# Reshaping a helical minibinder against YafP

The surface covered by this binder on YafP, a putative bacterial N-acetyltransferase, combines several kinds of chemistry. One helix carries basic side chains beside a tyrosine and a leucine, a loop presents a proline between two aspartates, and another helix ends in a partly hydrophobic patch.

Target sequence: MIQHYAGQSNEIAELFYRSIHEIACSAYSEDQLNAWAPYPIDYDRWKYRCELKRPFLYVIEEQIAGFIELDPDGHIDCHYVHPNFTRRGVATALLNHVMEIALQLEFDRLFVEASHVIRPLYEKQGFTVVKANQVERHGIVLENWIMELPRNPKS

The starting binder, with 68 residues and three helices: LNGIRFNKEELIVINKILAEEYARIRSEYGGEGISSDELFAALPDDKRKLRKAISESYQDVIEQDEAL

Predicted starting complex, target first:
Amino acid sequence: MIQHYAGQSNEIAELFYRSIHEIACSAYSEDQLNAWAPYPIDYDRWKYRCELKRPFLYVIEEQIAGFIELDPDGHIDCHYVHPNFTRRGVATALLNHVMEIALQLEFDRLFVEASHVIRPLYEKQGFTVVKANQVERHGIVLENWIMELPRNPKS
Amino acid sequence: LNGIRFNKEELIVINKILAEEYARIRSEYGGEGISSDELFAALPDDKRKLRKAISESYQDVIEQDEAL
């Protein structure tokens, strides 16, 4: 069930760390994973981030199974699933929720820097690749894909 | 602005204001590589306050829709 953020920032921070190290390891090197989600976990930064962002949460049996962030400009900034809840439709449900909000709030488009892992889910939901993208974290280059879903295709 | 609830029409306007600021900042960075922390930190002070103020209203919209 999708619920609003209510202060669970420590659990979200741990989900982010575990999702990257246990799922994204299929497509990224150990150095890339460590640059993306460094240890130790910065719980204070996640508390500040979550209070600002107030992510949407998918909750199963009182556990956070996944979360997604939506910025006012249509940027999907985080979209992660807990490794114990993969292949249960959690990531798709979160994206569909954000797509409905974007419709109701008349966003011009949604866009994301999709990892190799999550790109197929975004394509299935109608996002298209705009370009290949590179980001640098702690001297390590991470490849991903800028993808978008226009809400007003007329231009 | 903390504790102020915004209705749907107000959120649409506020989102457009913030999206224009974000687009300006991204353009200054060349459109690449800016983190969420950097983007938020680059907002003018009044826009940062506005971004913080809408966060609770997004959750209210979701709760109303889920009641259907």

Every structure and binding outcome described here came from prediction, and none was measured. Each round changed the working design, meaning the best binder so far, and was judged against it.

## The end of helix 3 and contacts on helices 1 and 2

With the binder's Glu66 changed to Asp, predicted binding held steady. Neither acid made a lasting contact from this spot near the end of helix 3, so shortening the side chain probably had little to disturb. The change was not kept.

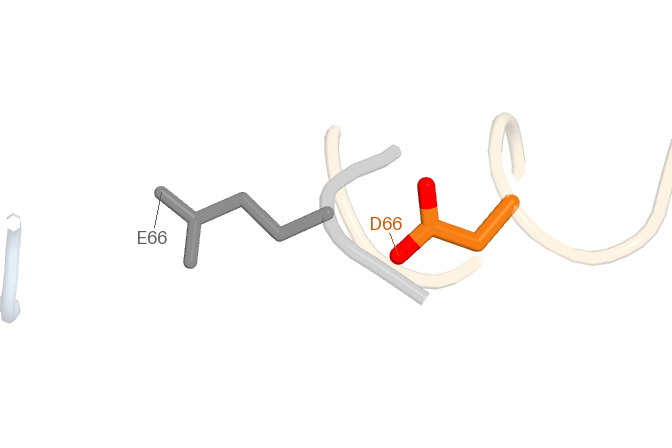
Glu66 to Asp, with the old binder laid onto the new pose, the old side chain gray and the new orange; target residues, otherwise blue, are too distant to be drawn. Here and below, any dashes link polar atoms that lie close in one sampled model; the text goes by what most predictions agree on, which may be fewer bonds.

By the model's reckoning, the variant combining Asn15 to Leu with Asp37 to Tyr bound as well as the working design. On helix 1, leucine retained asparagine's contacts with the target's Pro72 and Phe107 and added Leu105. On helix 2, tyrosine exchanged a salt bridge to the target's Arg45 for contact with Tyr48. A gain may have offset a loss, or both changes may have been neutral. Neither was carried forward.

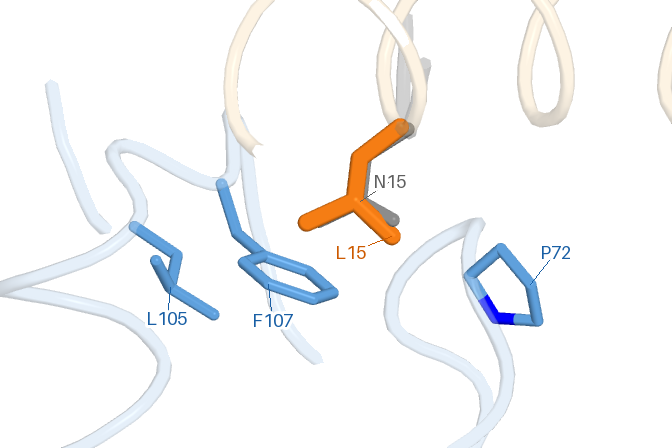
Asn15 to Leu, with the target's Pro72, Leu105 and Phe107.

The binder bearing Glu63 to Asn and Glu66 to Leu was predicted to perform like the working design, which stayed in place. Glu63 had only grazed the target's His4, and neither replacement found a steady partner. These two helix 3 charges appeared dispensable.

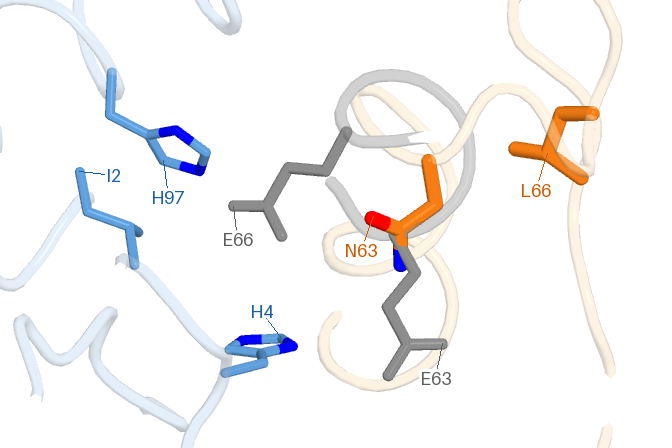
Glu63 to Asn and Glu66 to Leu, with the target's Ile2, His4 and His97.

## Along helix 3

The next round changed Glu56 to Gln, and computed affinity was maintained. Both side chains rested against the target's Arg54. The glutamate had formed no salt bridge there, which may explain why a neutral amide of similar size served equally well. Glu56 stayed.

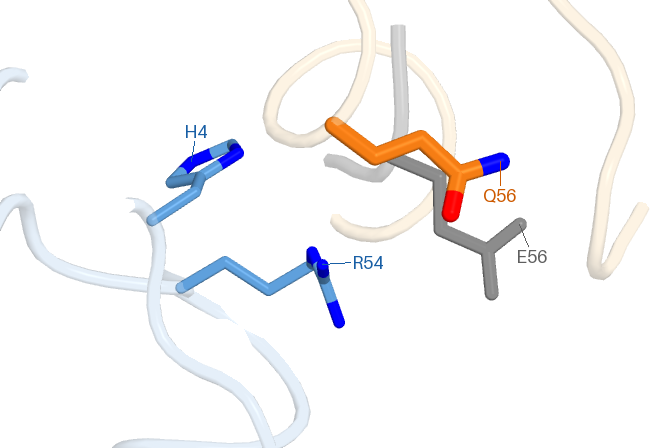
Glu56 to Gln, with the target's His4 and Arg54.

With Asp65 changed to Gly, the modelled complex seemed just as tightly bound. Aspartate had brushed the target's Gln104, whereas glycine made no stable contact. So light a touch apparently contributed little in this pose, and the change was set aside.

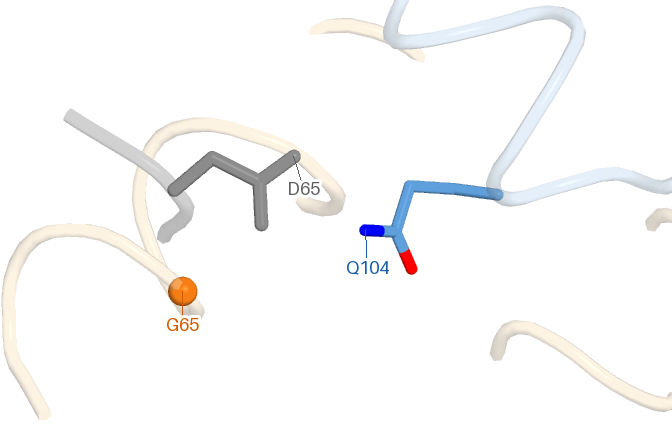
Asp65 to Gly, with the target's Gln104.

With Ile62 changed to His and Glu66 to Trp, predicted binding stayed level. Isoleucine had lain against the target's His97 and Ile101. Histidine instead touched the target's His4 and His97, hydrogen-bonding to the latter, perhaps an even trade of nonpolar contact for polar. Even tryptophan found no steady partner from position 66. Neither change was retained.

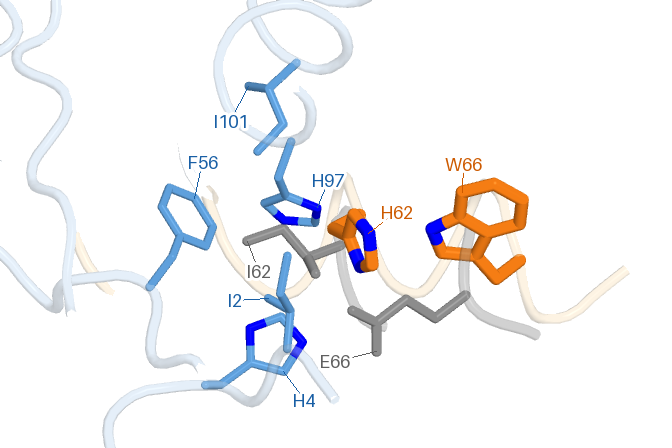
Ile62 to His and Glu66 to Trp, with the target's Ile2, His4, Phe56, His97 and Ile101.

## Around the target's basic helix and proline loop

By the model's reckoning, the Phe40 to Glu variant was a far stronger binder, and it became the working design. On helix 2, phenylalanine had leaned against the target's Tyr48 and Leu52. Glutamate kept only the Leu52 contact and sat near the target's Asp71, a like charge.

These local contacts do not explain the gain. It may have arisen elsewhere, since the binder's Arg51 now met the target's Leu52 and Lys53, and the binder's Tyr58 reached the target's Phe107.

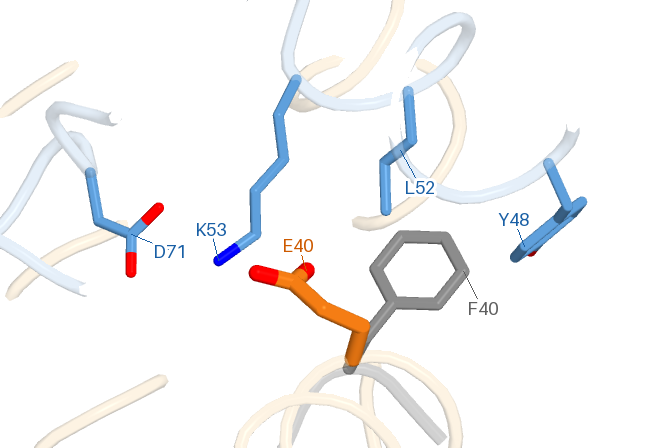
Phe40 to Glu, with the target's Tyr48, Leu52, Lys53 and Asp71.

The binder bearing Asn15 to Gln fell far short of the working design in the prediction and was dropped. Asparagine had nestled against the target's Pro72 and Phe107; glutamine kept Phe107 and hydrogen-bonded to the Pro72 backbone. Although other contacts formed, the binder's Lys8, Glu32 and Ile54 parted from the target's Leu105, Lys131 and Pro72, respectively. In this pose, accommodating the longer amide may have cost more than its hydrogen bond returned.

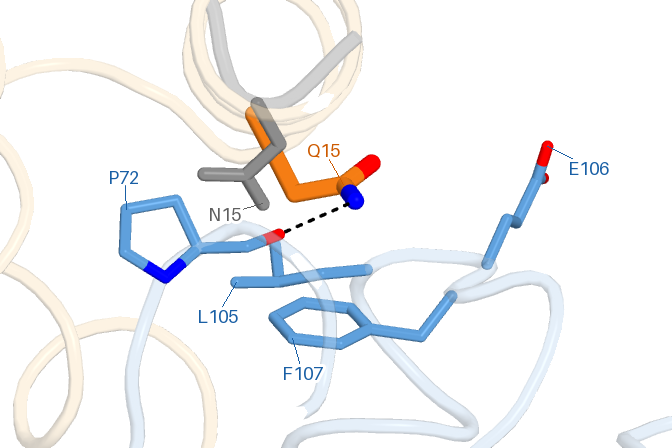
Asn15 to Gln, with the target's Pro72, Leu105, Glu106 and Phe107.

Next came Gln59 to Asn, and computed affinity worsened. From helix 3, glutamine had touched the target's His4 and Phe56 and made backbone-mediated hydrogen bonds with His4, Arg54 and Pro55. Asparagine kept Phe56 but bonded to the target's His97 instead. One methylene shorter, it probably could not span the original network. Gln59 stayed.

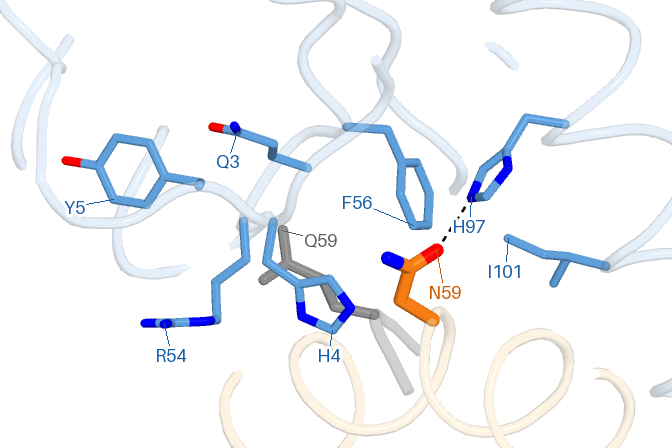
Gln59 to Asn, with target residues including His4, Arg54, Phe56 and His97.

With Ser55 changed to Leu, the modelled complex seemed much more loosely bound. Both residues touched the target's Arg54, but leucine, lacking a hydroxyl, lost serine's hydrogen bond to the backbone of the target's Leu52. The salt bridge from the binder's Glu32 to the target's Lys131 also disappeared. With the rest of the binder unchanged, new contacts along helix 3 apparently could not compensate. This variant was not kept.

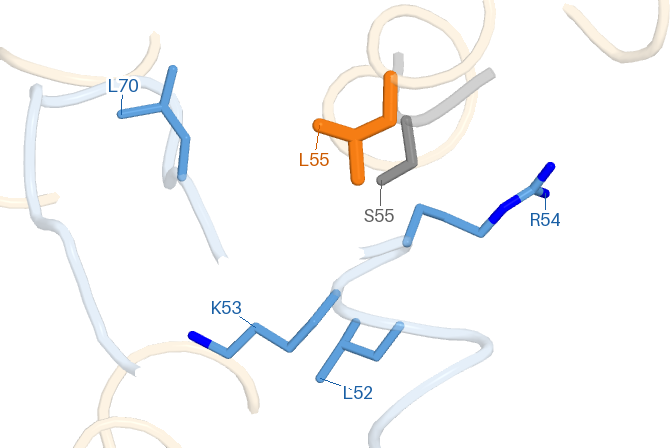
Ser55 to Leu, with the target's Leu52, Lys53, Arg54 and Leu70.

## Helix 3 and the target's Gln104 and Leu105

With Ser55 to Leu and Asp65 to Leu together, predicted binding improved, and the pair entered the working design. The binder shifted its pose. Leu55 lay against the target's Pro72, leaving serine's partners Leu52 and Arg54. Asp65 had by now been hydrogen-bonding to the target's Gln104, whereas Leu65 settled against both Gln104 and Leu105. On helix 1, Lys16 and Arg26 gained salt bridges to the target's Asp108 and Asp71, respectively, while some other contacts were lost.

Because Leu55 alone had fared badly, Leu65 made the difference in that background, plausibly by favoring a pose that gave both leucines nonpolar partners. Leu65 was never tried without Leu55.

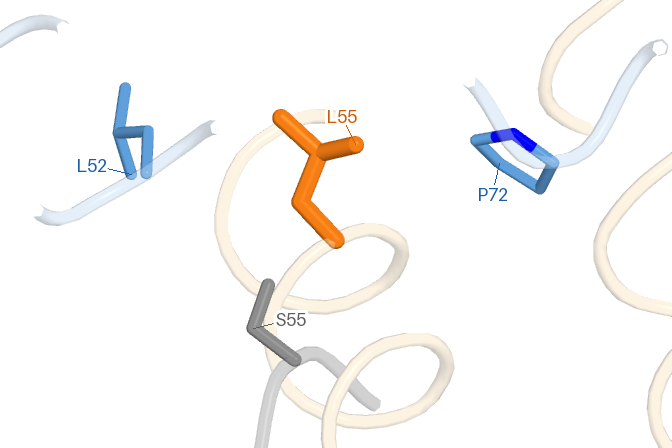
Ser55 to Leu, with the old binder laid onto the new pose, beside the target's Leu52 and Pro72.

By the model's reckoning, the Leu65 to Phe variant was a far weaker binder than the working design. Phenylalanine touched the target's Gln104 but lost Leu105. The pose shifted, breaking the newly gained salt bridges of the binder's Lys16 and Arg26. Hydrophobicity alone seemed insufficient, as a flat, rigid ring may not fit where a branched chain does. Leu65 stayed.

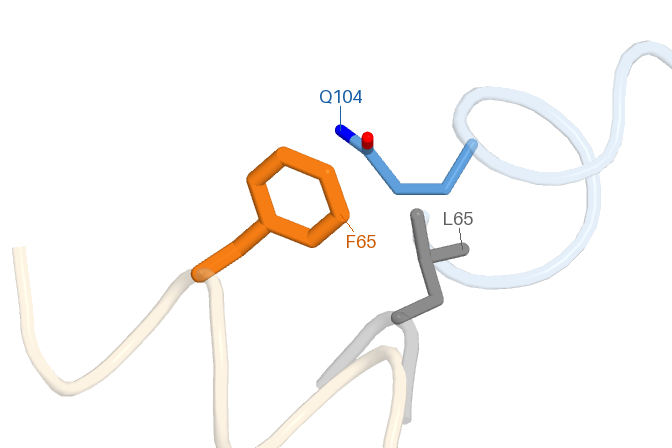
Leu65 to Phe, with the old binder laid onto the new pose, beside the target's Gln104.

## The acids of helix 2 and the neighbors of the target's Pro72

The binder bearing Asp37 to Glu and Tyr58 to Met was predicted to match the working design. Glutamate preserved aspartate's salt bridges to the target's Arg45 and Arg49, suggesting that either acid could reach them. Methionine remained against the target's Asp71 and Pro72 but lost tyrosine's contact with Leu70, including a hydrogen bond to its backbone. Contacts elsewhere were both gained and lost, and neither change was adopted.

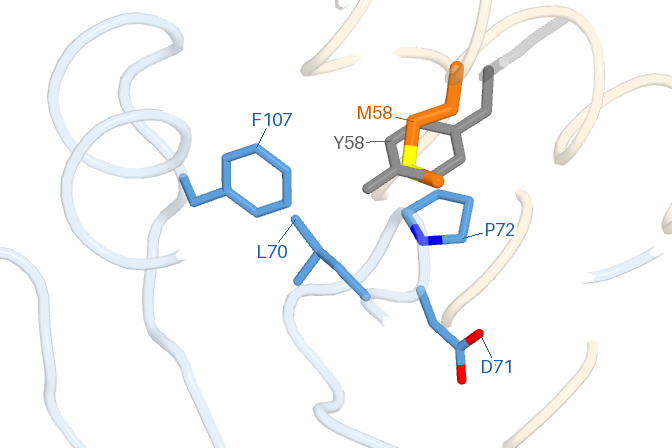
Tyr58 to Met, with the target's Leu70, Asp71, Pro72 and Phe107.

Another round paired Asn15 to Gln with Glu38 to Asp, and computed affinity was maintained. Asn15 now only skimmed the target's Pro72, Leu105 and Phe107; glutamine bonded to the Pro72 backbone and rested against the other two. Either acid at binder position 38 paired with the target's Arg137. The shifted pose may have made room for the previously costly glutamine, though an effect of Asp38 could not be excluded. The working design stayed as it was.

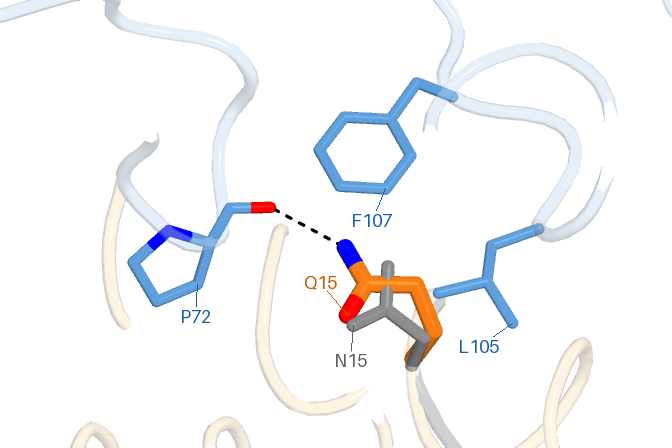
Asn15 to Gln, with the target's Pro72, Leu105 and Phe107.

## Helix 1 and the tip of helix 3

With Val13 changed to Ala and Leu65 to Asp, the modelled complex seemed far more loosely bound, and both changes were discarded. Binder position 13 had no steady contact before or after, while aspartate lost leucine's hold on the target's Gln104 and Leu105. The pose moved, and the same helix 1 salt bridges broke as with Phe65. Losing Leu65 was the likelier cause, consistent with the earlier poor showing of Leu55 alongside Asp65.

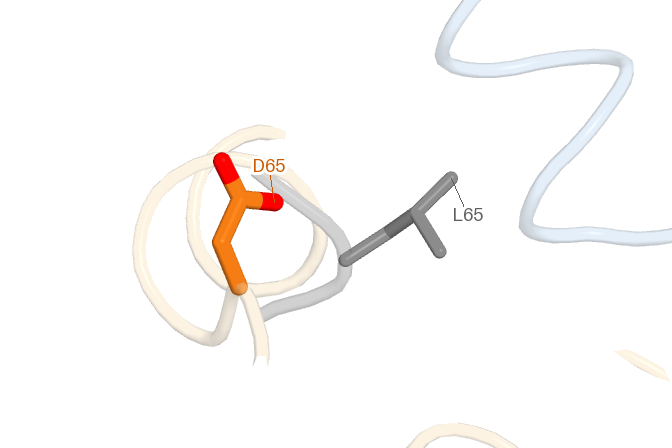
Leu65 to Asp, with the old binder laid onto the new pose and no target residue near enough to be drawn.

With Ala23 changed to Gly, predicted binding held steady. Both residues made only glancing contact with the target's Asp73, so this helix 1 methyl group probably added little. Ala23 stayed.

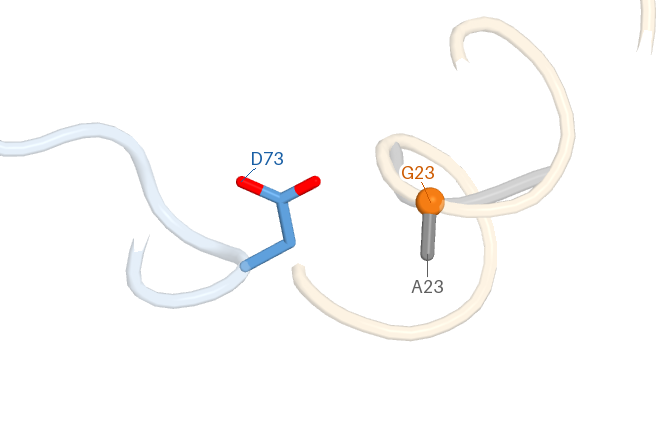
Ala23 to Gly, with the target's Asp73.

## The whole interface

The best design carried Phe40 to Glu, Ser55 to Leu and Asp65 to Leu. It was predicted to bind far better than the starting binder, and its interface was modelled with confidence.

Final sequence: LNGIRFNKEELIVINKILAEEYARIRSEYGGEGISSDELEAALPDDKRKLRKAILESYQDVIEQLEAL

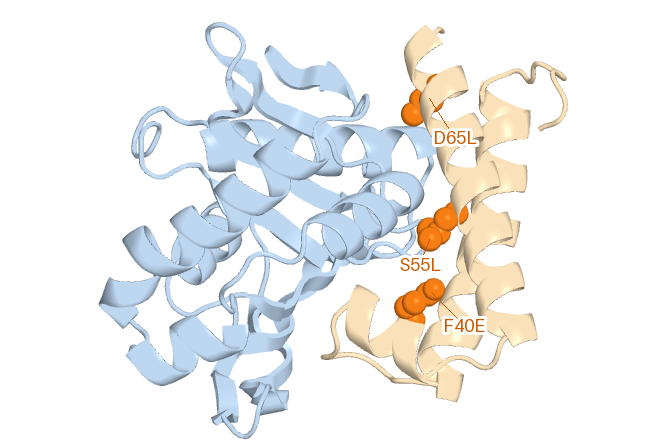
The whole final complex, with the target pale blue, the binder pale orange and side chains that differ from the start as orange spheres.

The predictions favored a binder with leucines at positions 55 and 65, the first against the target's Pro72 and the second against its Gln104 and Leu105. Between them, Tyr58 covered the target's proline loop, where methionine also seemed acceptable, and Gln59 reached the target's backbone. At binder position 40, glutamate was strongly preferred to phenylalanine and ended up hydrogen-bonded to the target's Tyr48.

Complementary charges surrounded these contacts, although their individual contributions were not isolated. The binder's Lys16 met the target's Asp108, and Arg26 met the target's Asp71 and Asp73. The binder's Glu32, Asp37 and Glu38 paired with target arginines. Binder positions 23, 56, 63 and 66 appeared indifferent to the changes tried.

The predictions disfavored Leu55 without Leu65, whether aspartate or phenylalanine took its place. In the earlier pose, they also disfavored shortening Gln59 to Asn or lengthening Asn15 to Gln, so those preferences would need checking again whenever the binder moves on the target.